Side-chain choices for a nanobody against a HicA family toxin

The starting design is a 124-residue nanobody (VHH) that has no reliably modelled position on its target, an addiction module toxin of the HicA family. All structures and binding effects described here are inferred by computation, and none has been observed in an experiment.

Target sequence: MSIVPMVKPKELIKVLLKAGFKIIRQTGSHVRLERQFDRSIRVTVPIHNNDLPRRLLMDILKQAGLTVEKLKELL

Starting nanobody: EVQLVESGGGVVQPGRSLRLSCAASGFTSSDDSIHWVRQAPGKGLEWIGNIGSKGATNYNPSLKSLVTISRDDSTNTLYLQMNSLRAEDTAIYYCAKVVLRIKDWPDYTYKIYWGKGTLVTVSS

The predicted pose of the binder on its target:
Amino acid sequence: MSIVPMVKPKELIKVLLKAGFKIIRQTGSHVRLERQFDRSIRVTVPIHNNDLPRRLLMDILKQAGLTVEKLKELL
Amino acid sequence: EVQLVESGGGVVQPGRSLRLSCAASGFTSSDDSIHWVRQAPGKGLEWIGNIGSKGATNYNPSLKSLVTISRDDSTNTLYLQMNSLRAEDTAIYYCAKVVLRIKDWPDYTYKIYWGKGTLVTVSS
């Protein structure tokens, strides 16, 4: 079982950018990203939390098609 | 100047496999990636997957079991292996290089360099 790292919103956004997402909208509380070249794959990252709750992090990774192993590799 | 040239397209029978190539200049940064993208007739672009400078791959979940992206660093060539091809896989296939520079989010630049595409027709 892989240990899920504690990840801040800015760190996750950098990982998503490296994984081929682009930022399409930013509000004061959320950043929306889409997979470059595939607008059907979208994720939203809240930016008002210190560490992302583990459940939310895992939900975002699943929506992005990323594993915990890929997350660790891209951090 | 960044140049990408796809090759390997053509007519192929359903059920067969095909490997496409993308001749590209090397990576200039660890954050660069090269993507495979396709466009079927009358459809929008569909992302297939990418490969980063250290060889990490990411795939469209709906295509993950059918495709493999790989890279030969000695020739600066990327490959897209496609298996069990179907008529709906008929498309123009592009490689695209994403040049990503992250100074400190939100300060980043993101540039895309496109190849010309190679046509794959899956037909009996």

Residues are numbered sequentially along each chain, without an antibody numbering scheme. Each round makes a mutation in the template, meaning the best design so far, and compares the result with it.

Round 1. What does A56→T, in CDR2, do to the starting design?

Prediction: Modelled binding is about the same, and the template stays. Threonine adds a hydroxyl and a methyl group, but neither design settles into a dependable pose, so there are no contacts to compare.

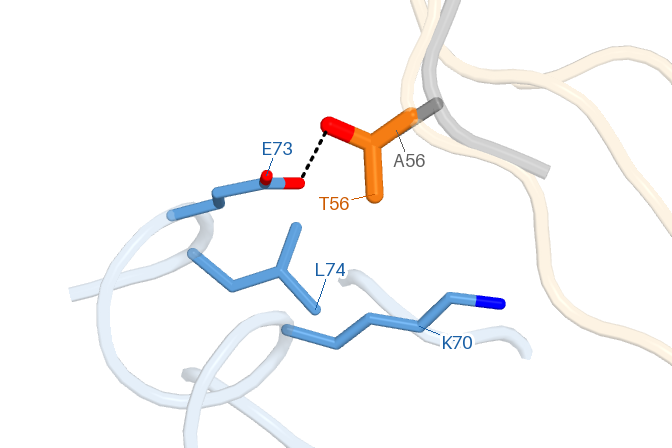
A56→T with target K70, E73 and L74, showing the old side chain in gray, the new one in orange and target residues in blue. In every panel, a dashed line is a polar contact in that particular model; some don't hold up in repeat predictions, and the text doesn't count them.

Round 2. How does T57→E, which puts a negative charge in CDR2, fare?

Prediction: Expected binding hardly changes. The nanobody's placement is uncertain with either residue, so this says little about the chemistry that position 57 prefers. Threonine remains.

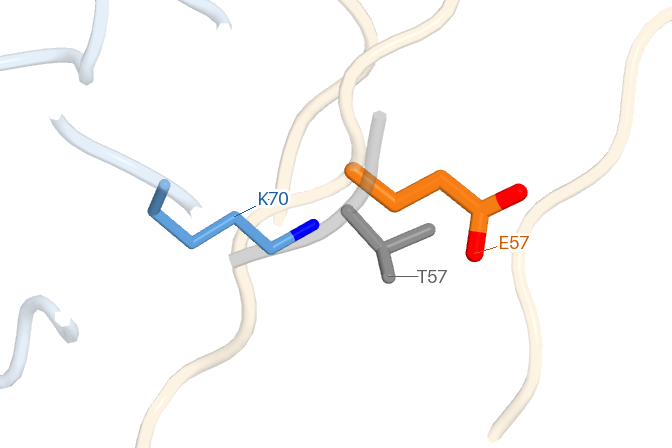
T57→E beside target K70.

Round 3. What follows from W105→E in CDR3?

Prediction: The variant is a poorer predicted binder, so tryptophan stays. Trading a broad aromatic ring for a carboxylate may remove useful nonpolar surface, though without a trustworthy pose for either design, no particular contact explains the loss.

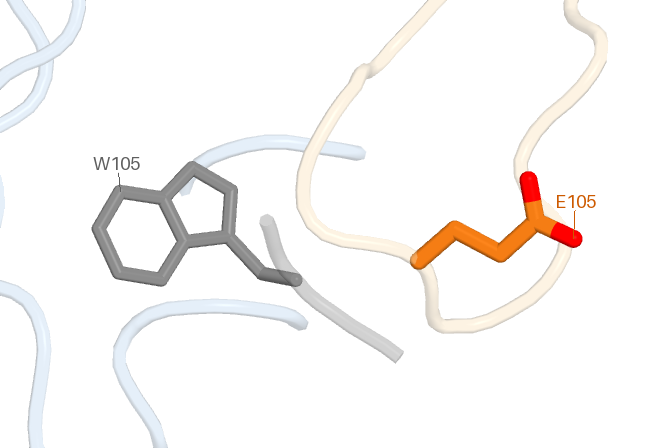
W105→E, with no target residue drawn.

Round 4. Does V98→I, one extra carbon near the start of CDR3, make a difference?

Prediction: This is a far better predicted binder, and it becomes the template. With valine there is no settled pose, whereas I98 rests against G20, Q36 and F37 in the target's loops. Both side chains are branched and hydrophobic, so the likely advantage is reach: isoleucine may fill a space that valine leaves open.

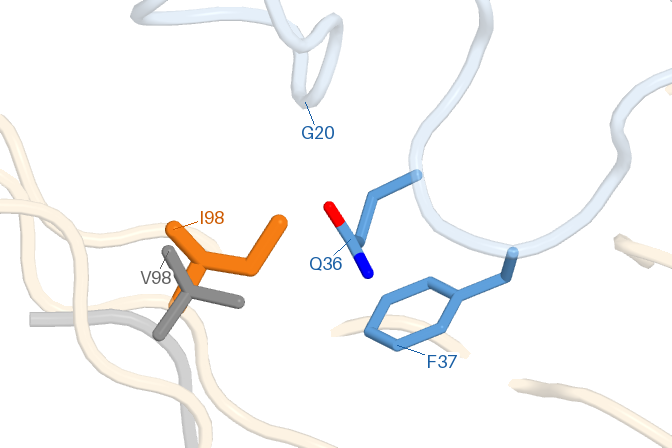
V98→I among target G20, Q36 and F37.

Round 5. What happens when A56→K gives CDR2 a long, positive side chain?

Prediction: The modelled interface deteriorates sharply, and the mutation is dropped. In the template, A56 lies against target K70 and uses its backbone to hydrogen-bond with target K70 and E73. Lysine only packs against E73. Elsewhere, binder N50 and N60 lose their hydrogen bonds to target A19 and D38, respectively, and binder I98 leaves target G20. A long cation probably fits badly so near the target's own lysine and shifts the nanobody.

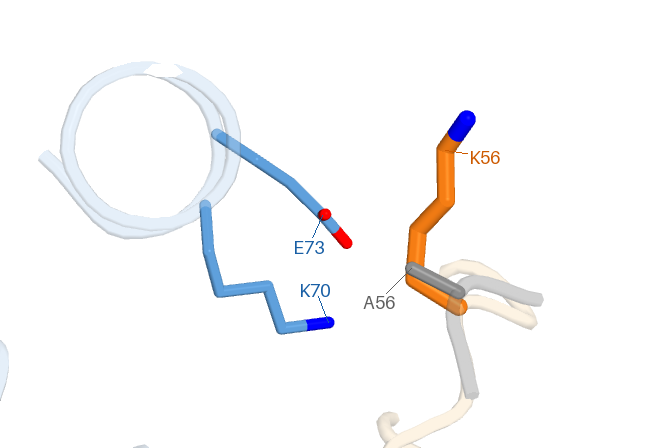
A56→K near target K70 and E73.

Round 6. How is G52→R, also in CDR2, received?

Prediction: The nanobody is predicted to bind more weakly, so glycine is kept. G52 only grazes target K70 and E73. Arginine reaches target K18 and L74 and hydrogen-bonds to the K18 backbone, but binder N58, N60 and I98 lose their respective contacts with target K70, D38 and G20. Making room for arginine seems to cost more than its new contacts return.

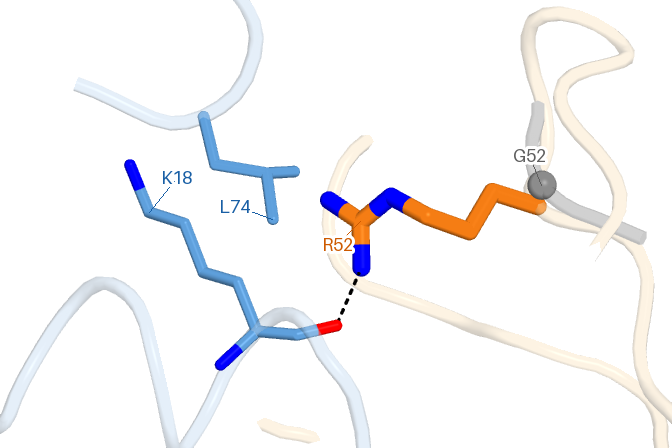
G52→R with target K18 and L74.

Round 7. What is the effect of H35→L in CDR1?

Prediction: Computed binding is much weaker, and the template is unchanged. H35 sits against target F37, while the leucine variant cannot be placed reliably. Leucine might seem a natural partner for phenylalanine, but histidine's flat ring or its polar nitrogens apparently supply something that hydrophobicity does not.

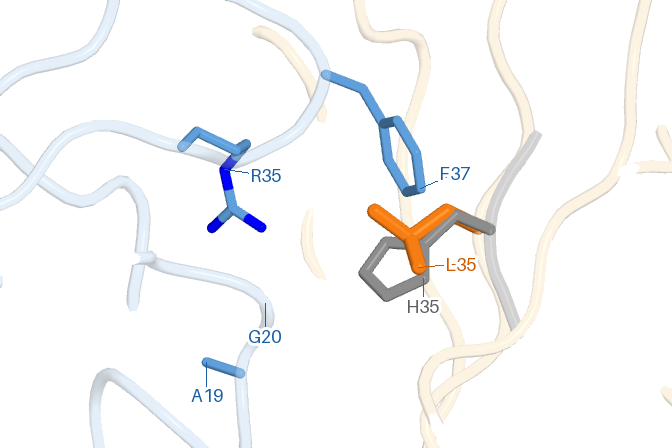
H35→L with target A19, G20, R35 and F37.

Round 8. Where does S33→R, another CDR1 mutation, lead?

Prediction: It gives a far poorer predicted binder and is set aside. S33 makes only glancing contact with target K18, and with arginine the pose becomes uncertain. Crowding and repulsion from that lysine are both plausible causes, and this mutation cannot separate them.

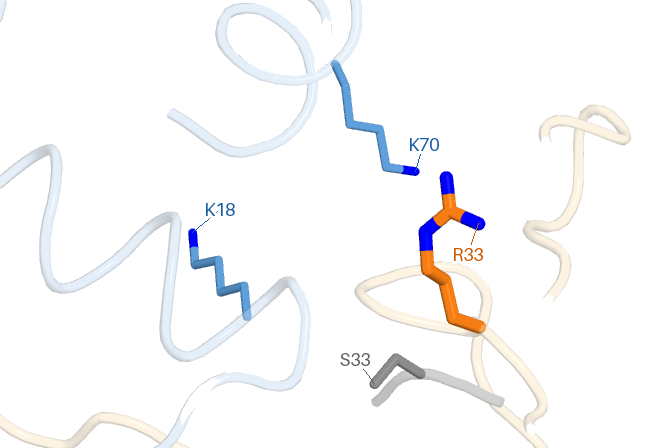
S33→R near target K18 and K70.

Round 9. What comes of A96→W, at the base of CDR3?

Prediction: Modelled binding falls steeply, so alanine stays. Its methyl group already touches target F37, and the tryptophan variant has no clear docking position. There is probably too little room for a double ring where the target's phenylalanine sits.

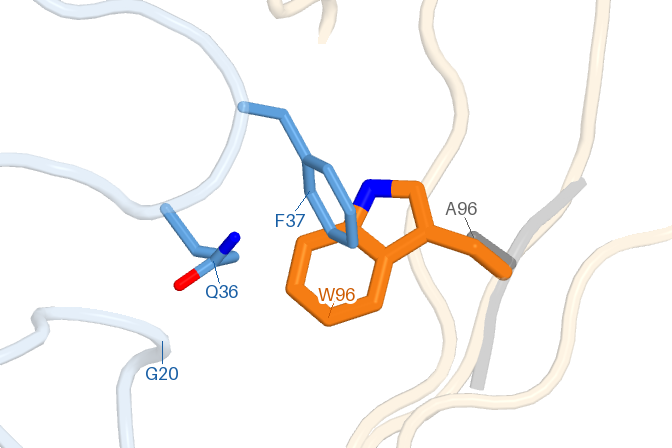
A96→W with target G20, Q36 and F37.

Round 10. How does the design respond to N50→V in CDR2?

Prediction: It is expected to bind far more weakly, and asparagine is retained. N50 forms a hydrogen bond with the backbone of target A19. Valine's side chain cannot do so, and the variant lacks a stable modelled pose. The missing bond may be responsible, as may valine's branching close to the backbone.

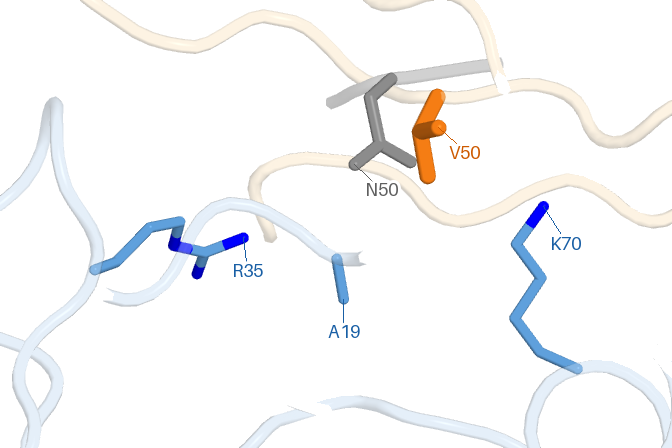
N50→V beside target A19, R35 and K70.

Round 11. What does H35→A, which trims this CDR1 side chain to a methyl group, produce?

Prediction: The result is a much poorer predicted binder, and histidine stays. The ring that meets target F37 is gone, and so is any dependable pose. Since alanine and leucine both fare badly, neither making room nor offering an aliphatic surface appears to replace histidine.

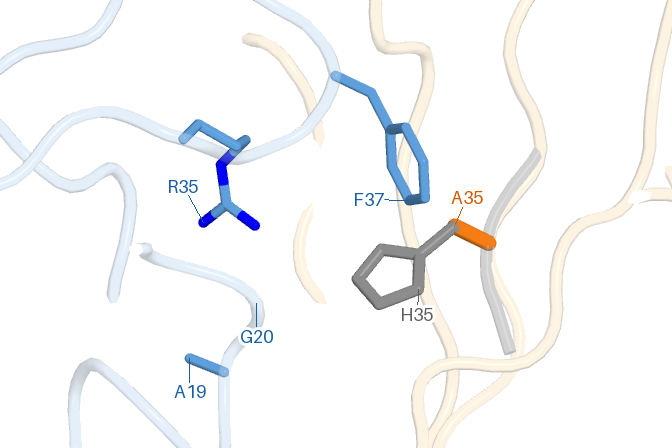
H35→A with target A19, G20, R35 and F37.

Round 12. What happens with Y108→A, which removes a ring from CDR3?

Prediction: Modelled binding is essentially level, so the template keeps tyrosine. Y108 lies on target L17 and I23, whereas alanine makes no lasting contact. Also lost are the salt bridge from binder D31 to target K18, the hydrogen bond from binder N50 to target A19, and the contact of binder I112 with target Q36. Binder E46 moves near the like-charged target D38. These changes look unfavorable, so the contacts do not account for the even result.

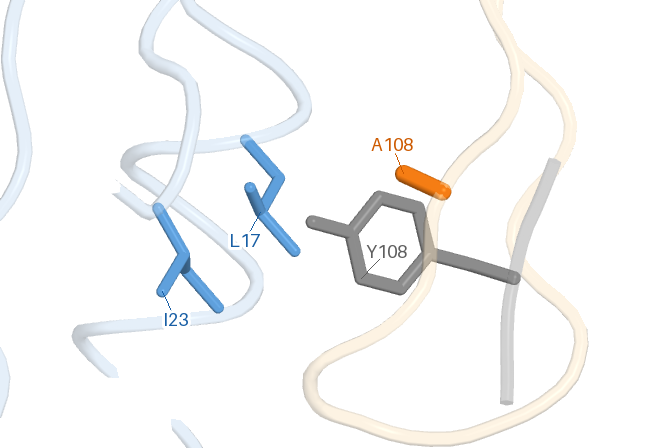
Y108→A next to target L17 and I23.

Round 13. How does I98→S, in CDR3, compare with the template?

Prediction: The variant is predicted to bind much more weakly and is discarded. Isoleucine's packing against target G20, Q36 and F37 gives way to an undefined pose. Serine and valine both leave the nanobody poorly placed, which suggests that this position needs enough hydrophobic bulk to reach those loops.

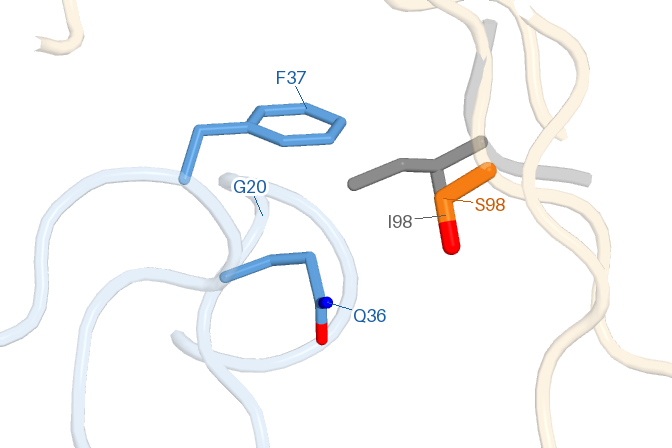
I98→S among target G20, Q36 and F37.

Round 14. What does a larger ring in CDR1, H35→W, do?

Prediction: The modelled interface deteriorates, and histidine again remains. The nanobody adopts a different pose, in which W35 meets target K22 and Q36 instead of F37. The penalty is smaller than with leucine or alanine, so a ring may help here, though tryptophan seems too large to preserve the template's arrangement.

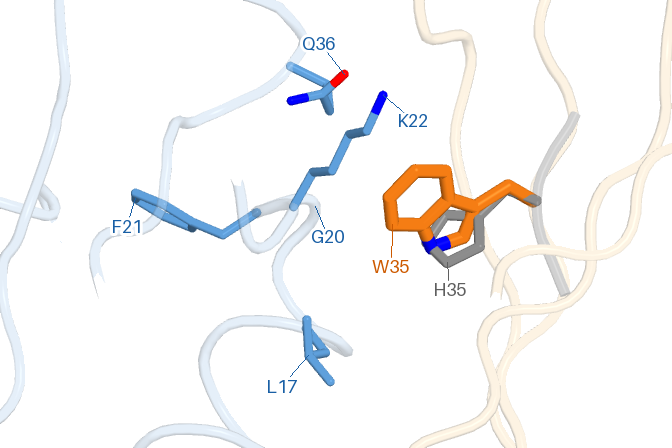
H35→W with target L17, G20, F21, K22 and Q36.

Round 15. What does A56→T do in CDR2 of the present template?

Prediction: The nanobody is predicted to bind more tightly, and T56 is carried forward alongside I98. Like alanine, threonine touches target K70 and bonds to it through the binder's backbone. It also hydrogen-bonds to target E73 and adds packing against target E69. A short side chain with a hydroxyl seems to suit this charged helix where lysine does not. The same mutation is neutral in round 1, perhaps because it can help only once the pose is established.

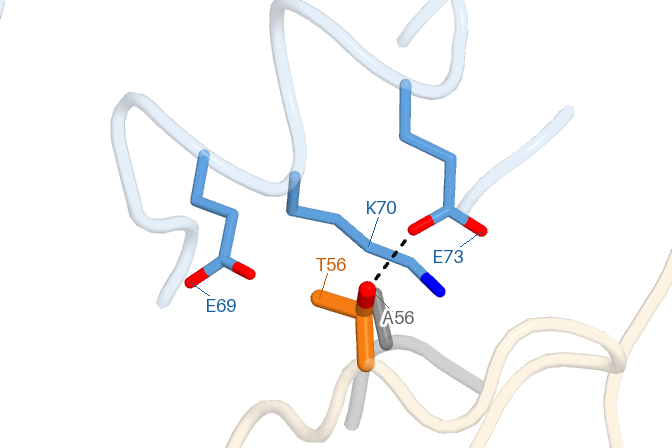
A56→T beside target E69, K70 and E73.

Round 16. How does N58→I, a polar-to-hydrophobic exchange in CDR2, turn out?

Prediction: The modelled interface improves, making this the new template. N58 contacts target L66 and K70 and hydrogen-bonds to the backbone of target T67, while I58 nestles against target A19 and L66. Binder T57 gains backbone and side-chain hydrogen bonds to target K70 as binder T56 loses its backbone bond there. Binder K54 leaves target E73, and binder N60 loses its bond to target D38. A better nonpolar match, together with the rearranged bonding, plausibly outweighs the losses.

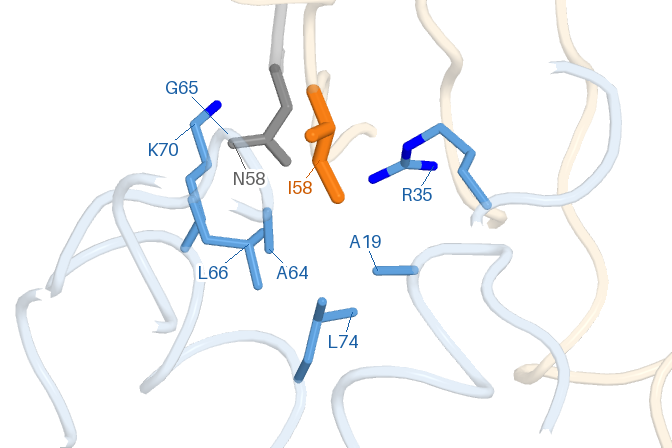
N58→I amid target residues including A19, G65, L66 and K70.

Round 17. What is the consequence of T56→S in CDR2?

Prediction: Expected binding holds about steady, and threonine stays. T56 packs against target K70 and hydrogen-bonds to target E73, whereas serine hydrogen-bonds to both. Binder I58 gains contact with that lysine, while binder T57 loses its bonds to it. The shared hydroxyl probably matters more than threonine's methyl group.

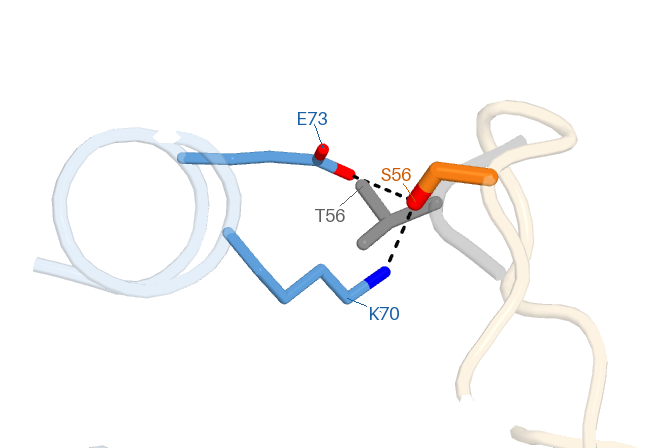
T56→S near target K70 and E73.

Round 18. What does P106→E, in the middle of CDR3, bring about?

Prediction: The variant is a better predicted binder and takes over as the template. Proline has no persistent contact with the target, and glutamate merely brushes Q26 on a target strand, so the contacts explain little. Removing proline's backbone constraint or adding negative charge near a basic target could each contribute.

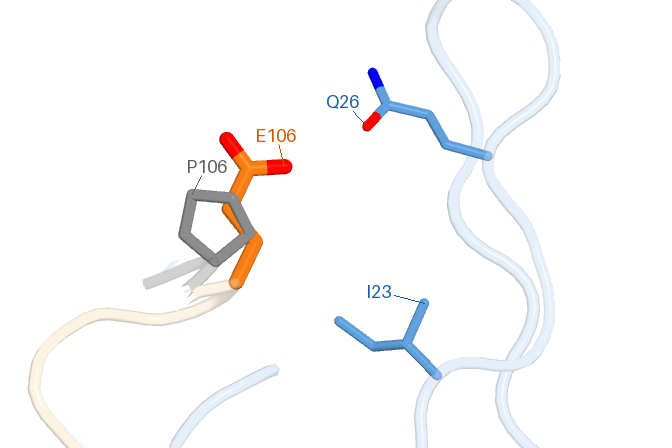
P106→E with target I23 and Q26.

Round 19. How does I102→G, also in CDR3, affect the design?

Prediction: The modelled interface deteriorates greatly, so isoleucine is kept. I102 lies across K14, L17 and K18 on a target helix, while glycine holds no consistent contact. Binder D31 and D104 gain salt bridges to target K18 and K10, and binder W105 reaches target I47. However, framework residues L45, W47 and P61 lose their respective interactions with target F37, D38 and G65. Losing the hydrophobic side chain, and perhaps loosening the loop, appears to unseat the nanobody more than the salt bridges can offset.

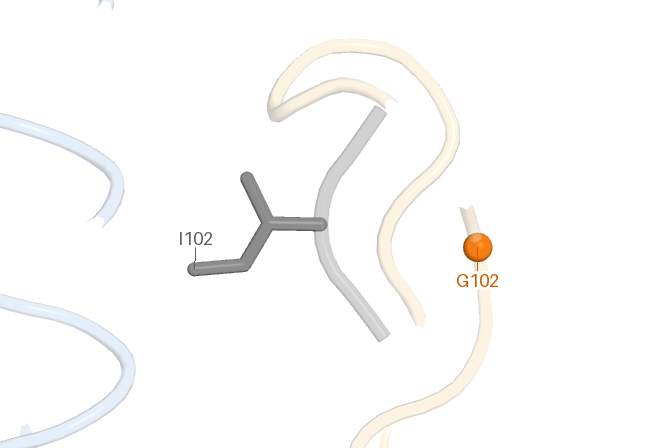
I102→G, with no target residue drawn.

The best design overall is the template from round 18, carrying A56→T/N58→I/V98→I/P106→E. It is a far better predicted binder than the start, and its interface is modelled with confidence.

Final nanobody: EVQLVESGGGVVQPGRSLRLSCAASGFTSSDDSIHWVRQAPGKGLEWIGNIGSKGTTIYNPSLKSLVTISRDDSTNTLYLQMNSLRAEDTAIYYCAKIVLRIKDWEDYTYKIYWGKGTLVTVSS

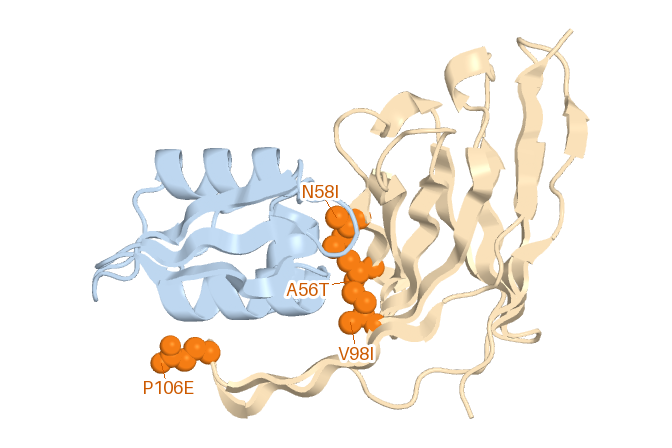
The whole final complex, with the target in pale blue, the binder in pale orange and the side chains that differ from the start as orange spheres.

Against this target, the predictions favor a closely fitted pocket around target F37. The binder builds it from H35, A96, I98 and I112, together with framework residues V37, L45, W47 and W114. Among the side chains tried, it prefers histidine at 35, a small residue at 96 and isoleucine at 98. Size and shape appear to count as much as hydrophobicity.

In CDR2, the predictions favor asparagine at 50 to bond with the backbone of target A19, a small hydroxyl-bearing residue at 56 beside target K70 and E73, and a hydrophobic residue at 58 against target A19 and L66. In CDR3, they favor nonpolar bulk at 102 and 105: I102 covers target K14, L17 and K18, and W105 covers target K10, I13, K14 and V31, probably using the lysines' hydrocarbon stems as packing surface. Glutamate is preferred to proline at 106 for uncertain reasons, and position 108 tolerates alanine despite the contacts its tyrosine makes.

The changes to avoid, by these predictions, are long positive side chains at binder positions 33, 52 and 56, tryptophan at 35 or 96, and the loss of a well-fitted side chain at 35, 50, 98, 102 or 105.